A helical minibinder against a carboxypeptidase regulatory-like domain

The target was a carboxypeptidase regulatory-like domain-containing protein from Pirellulaceae. Its site centred on strands carrying E50, F52, L60, R62, E88 and E90, bordered by loops that included R57, P58 and the stretch from Y72 to P75.

Target sequence: MKLNQSIVSVAMIAALASSSVGCSGRDSTLGQVTGILKLDGEPVPNVSIEFFPIQGRPSLARTNAEGKFVAYYLPNQTGAVAGTHRLEYEFAQAGPDDVKFERPKRRGRKPTSELVMSPSEIEVVAGEDNVFDINLIEQ

The starting binder had 63 residues in three helices and faced the site mainly with the first and third.

Starting sequence: SEFYYWLRRVVRRWIRRLERRGYDDLAARYRRFLDENDEIEDYEEASQLLFDAWVALVDILQQ

Every structure and outcome here is a computed view of the interface, with no laboratory measurement behind it. Each mutant was made from the current lead, initially the starting design, and compared with it.

The first mutant combined R13→I and W54→N and was predicted to be very harmful. Binder R13, on the first helix, had rested against target E90. Binder W54, on the third, had hydrogen-bonded to target E50 while covering P58, S59 and L60. Asparagine can donate a hydrogen bond but lacks the reach and surface of an indole. The mutant could not be placed reliably on the target, and either replacement might have been responsible.

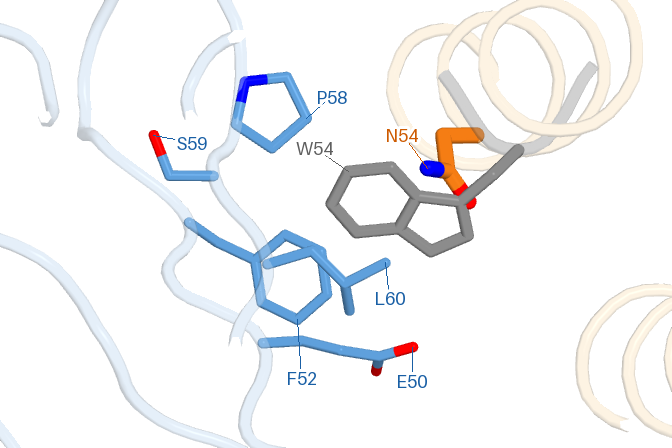
W54→N overlaid on the earlier pose near target E50, F52, P58 and L60, with the old side chain gray, the new one orange and the target's residues blue. Here and below, any dashes link polar atoms that lie close in one sampled model; some don't hold up in repeat predictions, and the text doesn't count them.

With E36→G and F51→H, computed binding went down. Binder E36 lay in a loop, and neither it nor glycine made lasting contact with the target. Binder F51, on the third helix, had nestled between target L60 and the Y72 to P75 loop. Histidine kept L74 and P75 but lost L60, Y72 and Y73, suggesting that a smaller, more polar ring filled this hydrophobic spot poorly.

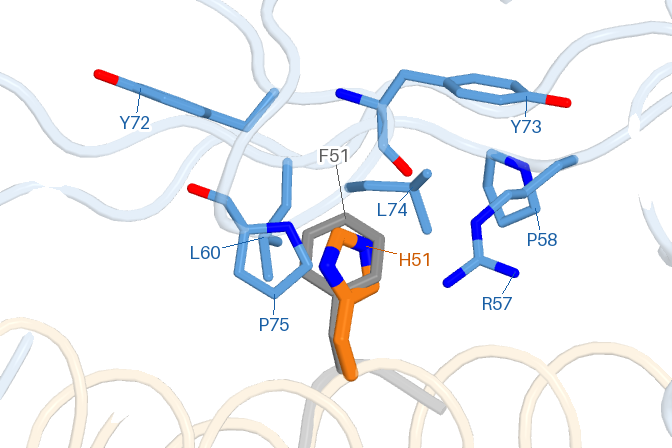
F51→H beside target L60, Y72, Y73, L74 and P75.

Pairing R32→K with F51→E brought a large predicted loss and left no dependable binding pose. Binder R32, on the second helix, had leaned on target I7, and lysine preserved its charge. The likelier culprit was glutamate, since burying a carboxylate among leucines and aromatic rings means stripping away its water.

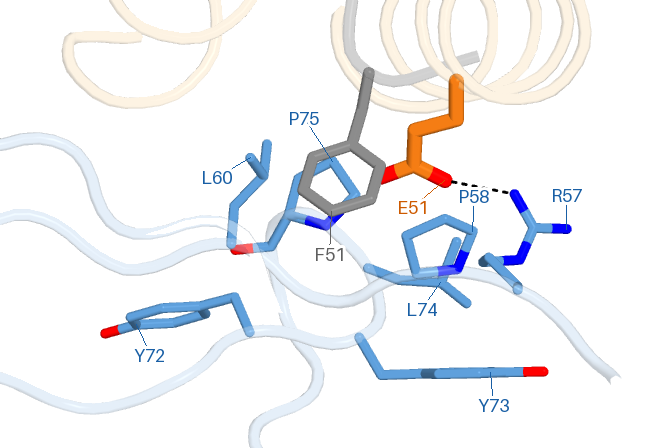
F51→E among target L60, Y72, Y73, L74 and P75.

E2→N together with F51→E was predicted to be strongly deleterious. Again the binder found no convincing position. Asparagine could not reproduce the salt bridge from binder E2 to target R62, but the recurrence with a different partner pointed toward the charge at binder position 51.

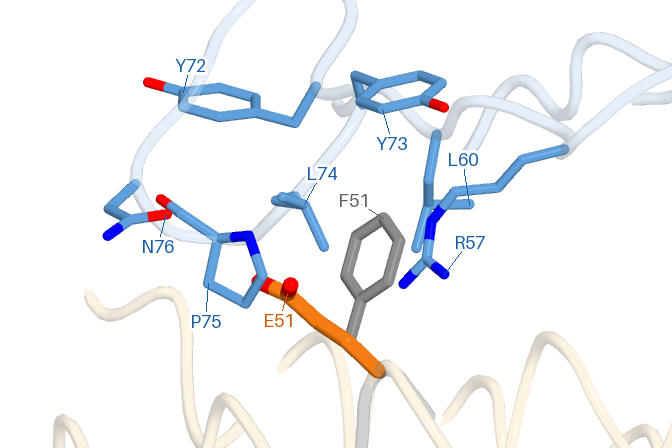
F51→E overlaid on the earlier pose, near target L60 and Y72 through N76.

The modelled interface deteriorated with R17→L and F33→Y. Binder R17, on the first helix, had formed a salt bridge with target E88, whereas leucine made no persistent contact. On the second helix, binder F33 had only grazed target I7, and tyrosine lost even that. The missing charge pair seemed the more plausible cause, though the two were not separated.

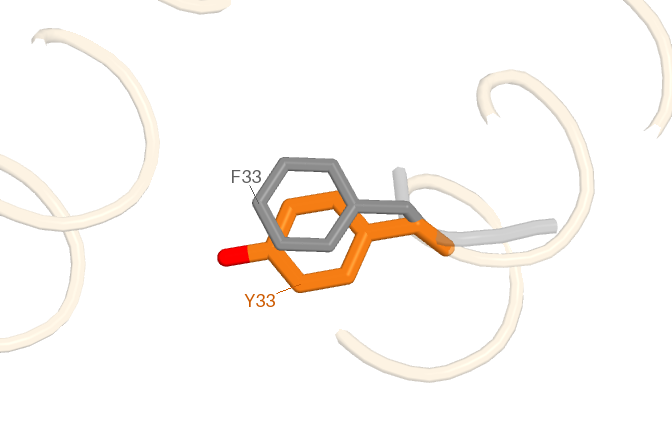
F33→Y with the old binder overlaid on the new pose and no target residue near enough to draw.

W14→Y with E36→W was predicted to be harmful. Binder W14, on the first helix, had hydrogen-bonded to target E50 and lain against both E50 and F52. Tyrosine retained the interactions with E50 but not F52, and the new loop tryptophan found no stable partner. The binder shifted: its R17 traded target E88 for E90, its R9 left target Q93, and its W54 lost the hydrogen bond to E50. Keeping a donor at position 14 was apparently not enough.

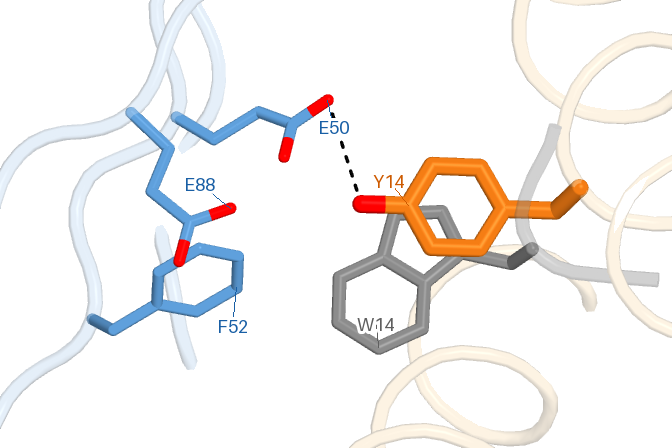
W14→Y with target E50, F52 and E88.

Computed binding fell steeply for R17→D plus V55→P, and no trustworthy pose emerged. Aspartate put a negative charge where the binder had paired with target E88. Binder V55 had sat against target R57 and P58, and proline, lacking a backbone amide hydrogen, would be expected to distort the third helix. Either could have sufficed.

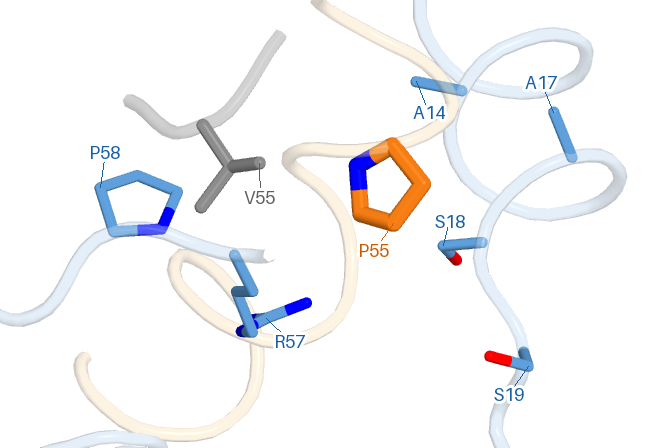
V55→P overlaid on the earlier pose near target A17, R57 and P58.

The single replacement S47→N gave a predicted gain. Serine at this position on the binder's third helix had only brushed target P75, while asparagine settled against it. The longer side chain probably closed a small gap at the rim of the site. This mutant became the current lead, and N47 was carried forward.

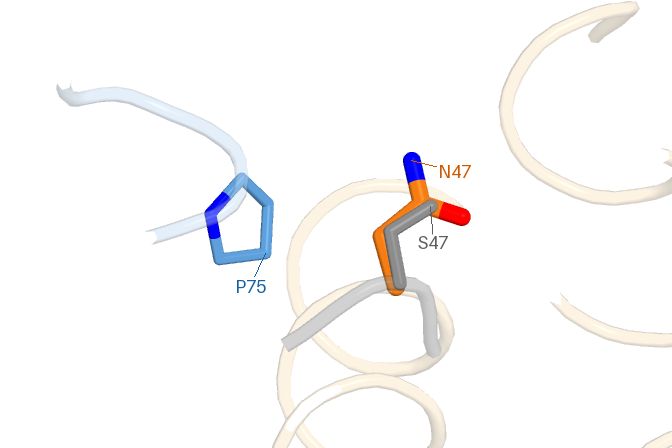
S47→N next to target P75.

D59→E was predicted to be neutral. Neither acid, late in the binder's third helix, held a contact with the target, so an extra methylene had little to act on. The lead kept D59.

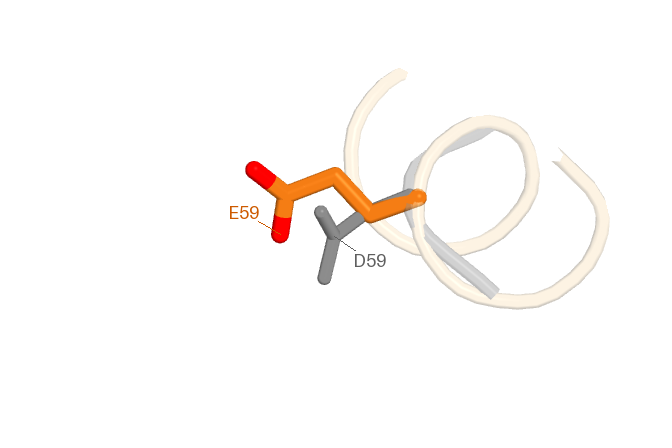
D59→E with the old binder overlaid on the new pose and no target residue within drawing range.

V10→D was predicted to be severely deleterious. Binder V10, on the first helix, had made a hydrophobic contact with target L60, and without it no reliable complex formed in the model. Aspartate presumably brought a charge onto that leucine and close to the acidic target E50. As a lone replacement, it showed how much could rest on a small nonpolar side chain.

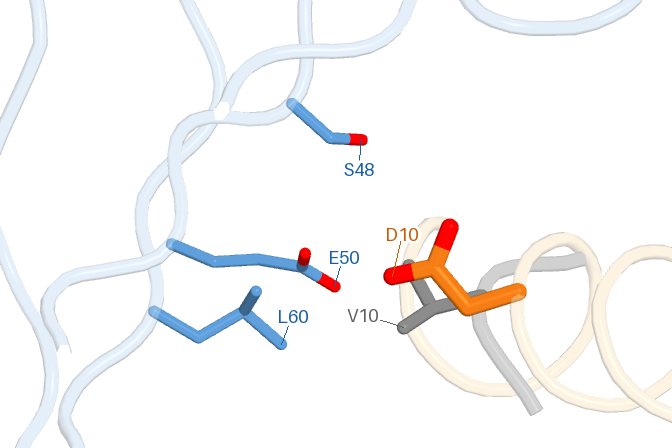
V10→D overlaid on the earlier pose beside target S48, E50 and L60.

With F51→Y, the modelled interface deteriorated sharply. Tyrosine kept target Y73, L74 and P75, reached R57, and hydrogen-bonded to the backbone of P58 and Y73. However, it gave up L60 and Y72, and binder W54 lost its hydrogen bond to target E50. Satisfying the hydroxyl seemed to draw the ring out of its seat. Like histidine, this more polar ring failed to hold L60 and Y72, and the new hydrogen bonds did not compensate.

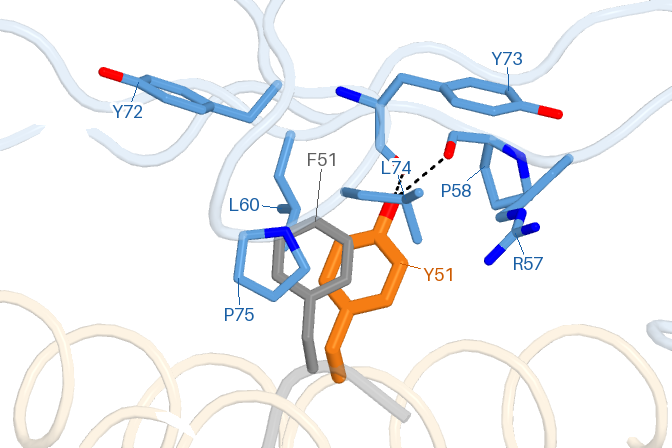
F51→Y among target R57, P58, L60 and Y72 through P75.

W14→A and W54→A together produced a large predicted loss. Both binder tryptophans had donated hydrogen bonds to target E50 and covered the surface around it. Now binder A14 had no regular partner and A54 only skimmed target L60. The binder slid, bringing its R17 and V58 to target E50 and its V55 to L60, while its V10, R17 and N47 let go of target L60, E88 and P75, respectively. The two indoles seemed to have fixed the register of the helices.

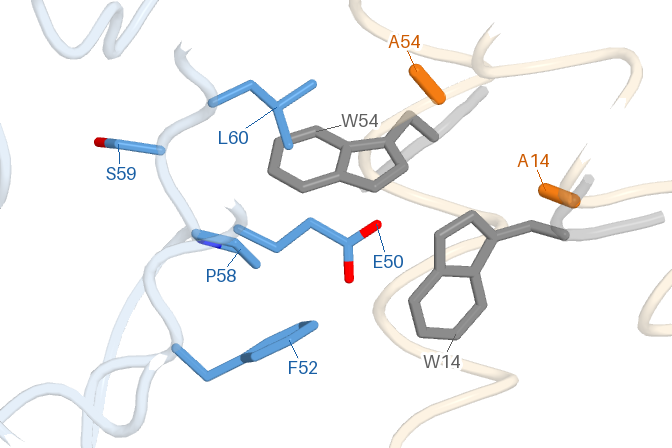
W54→A and W14→A with target E50, F52, P58, S59 and L60.

R17→P with F51→L was predicted to be highly harmful, and the binder's placement became uncertain. Proline removed the side chain that paired with target E88 and probably strained the first helix. Leucine stayed hydrophobic but lacked the flat ring that had met the target's Y72 to P75 loop. Given the accompanying proline, this said little about leucine alone.

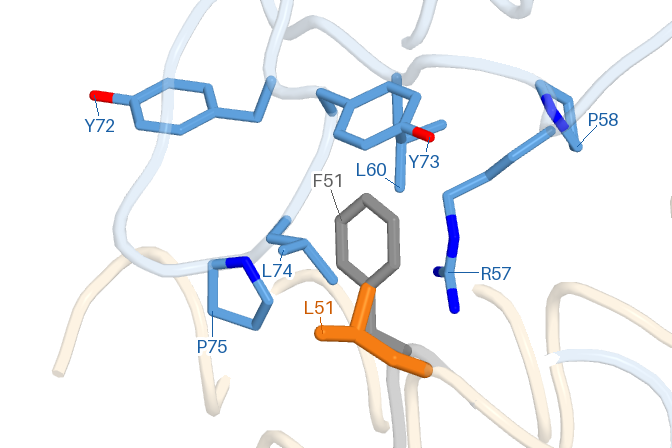
F51→L overlaid on the earlier pose near target L60 and Y72 through P75.

Computed binding was essentially unchanged by A28→I. This position on the binder's second helix did not engage the target with either side chain, so the added bulk was tolerated but not adopted.

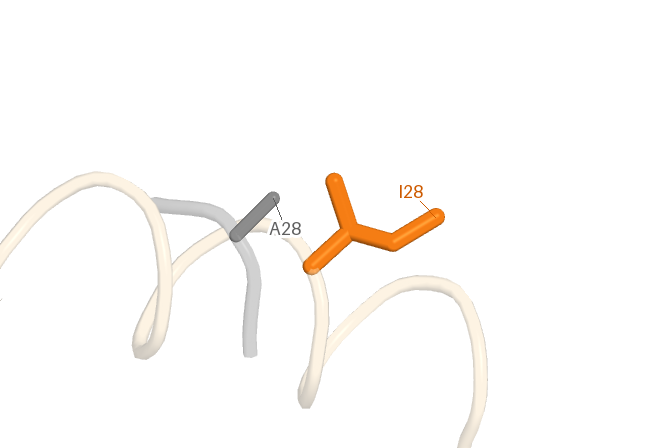
A28→I, with no target residue close enough to appear.

Under W14→A and V58→I, computed binding dropped a long way. Isoleucine lay against target F52 just as binder V58 had, but alanine abandoned the tryptophan's contacts with target E50 and F52. The pose moved, and binder R17 parted from target E88. Every mutant lacking W14 had shifted and lost that salt bridge, which suggested that the indole helped hold the first helix in place.

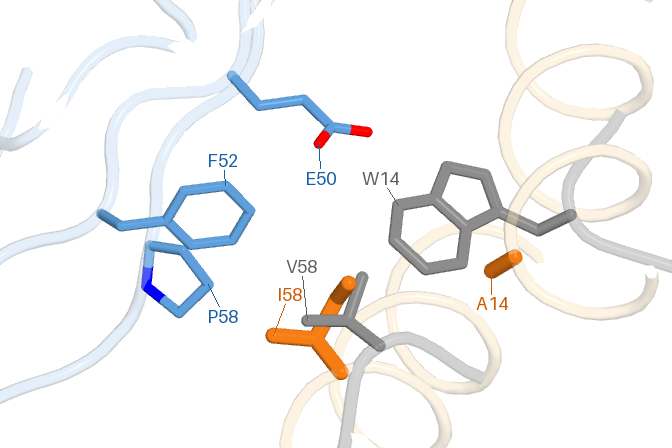
V58→I and W14→A beside target E50, F52 and P58.

V55→A was predicted to be harmless. Alanine still touched target P58, though no longer R57, and the pose shifted, with binder Q48 leaving target P75. Valine's branches thus appeared dispensable, and any damage from the earlier proline was more likely a backbone effect. With no gain, the lead kept V55.

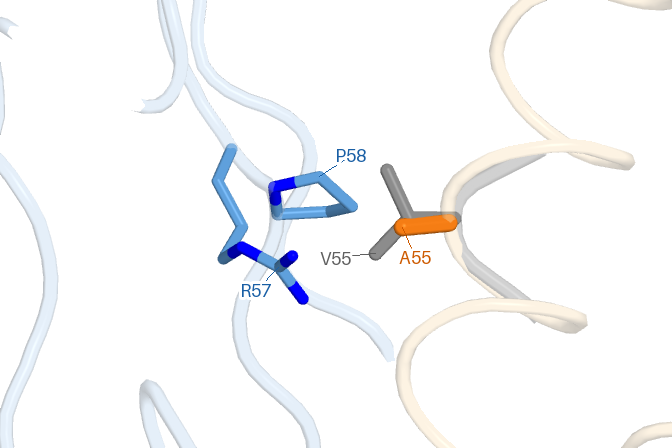
V55→A near target R57 and P58.

E2→S with D52→G made no appreciable difference to computed binding. In the current lead, binder E2 only just reached target R62, as did serine. Glycine gave up the salt bridge from binder D52 to target R57 and merely grazed target A17, while binder Q48 gained a hydrogen bond to target N76. The salt bridge may have been worth little, or the new bond may have offset it. Neither replacement was kept.

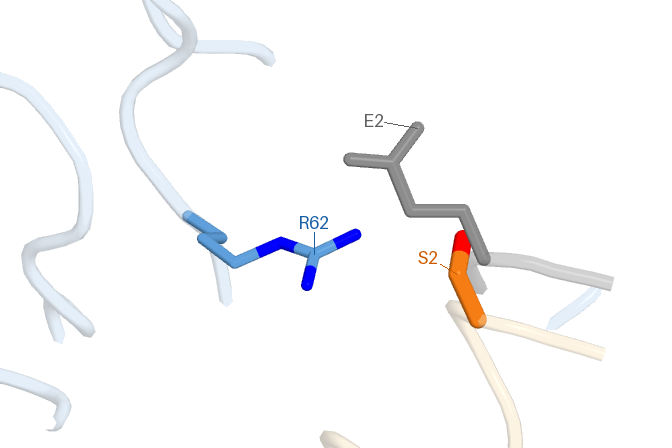
E2→S beside target R62.

The modelled interface improved with F3→M and L57→M. Near the start of the first helix, binder M3 lay against target Y72 and P75, as phenylalanine had. Binder position 57, on the third helix, had no sustained target contact before or after. These contacts did not explain the gain, and neither methionine could be credited alone. The mutant became the current lead.

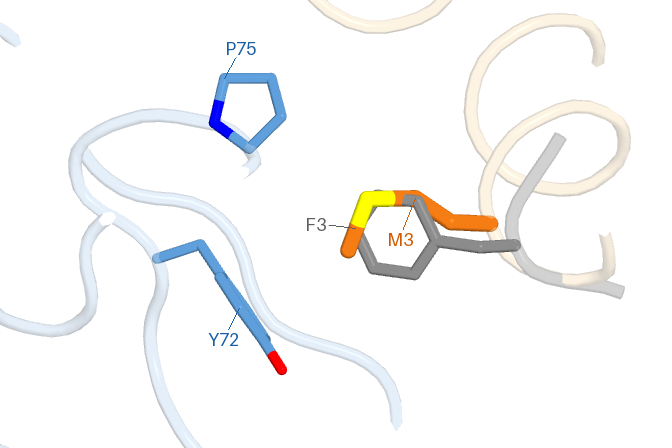
F3→M against target Y72 and P75.

That design, carrying F3→M, S47→N and L57→M, was the best overall. Its interface was modelled with confidence and predicted to be far better than the starting one.

Final sequence: SEMYYWLRRVVRRWIRRLERRGYDDLAARYRRFLDENDEIEDYEEANQLLFDAWVAMVDILQQ

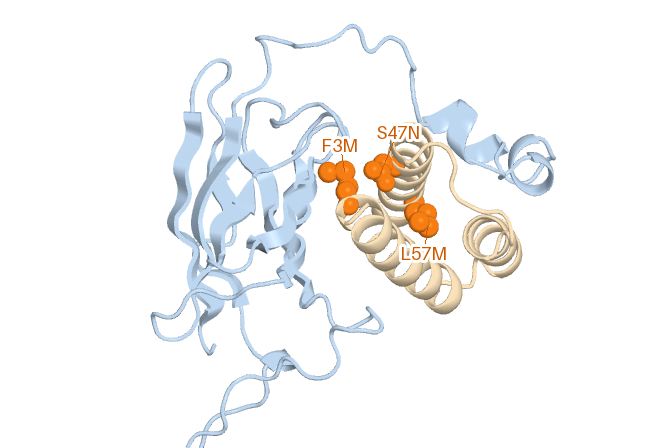
The whole final complex, with the target pale blue, the binder pale orange and the side chains that differ from the start as orange spheres.

The predictions favored a hydrophobic centre over target L60, with a small nonpolar residue at binder position 10 and phenylalanine at 51 reaching the target's Y72 to P75 loop. They favored tryptophans at binder positions 14 and 54, each combining broad packing with a hydrogen bond to target E50. Binder W6 also covered target L60 through R62, but was never varied. At the edges, the preferred design set binder R13 and R17 against the acidic target E88 and E90, although neither arginine was tested alone. Asparagine at binder position 47 suited target P75, and methionines at 3 and 57 were favored as a pair. Binder positions 2, 28, 52, 55 and 59 tolerated some substitution. The models argued against charge at binder positions 10 and 51, polar rings at 51, smaller side chains in place of the two E50-facing tryptophans and, less directly, proline within the contacting helices.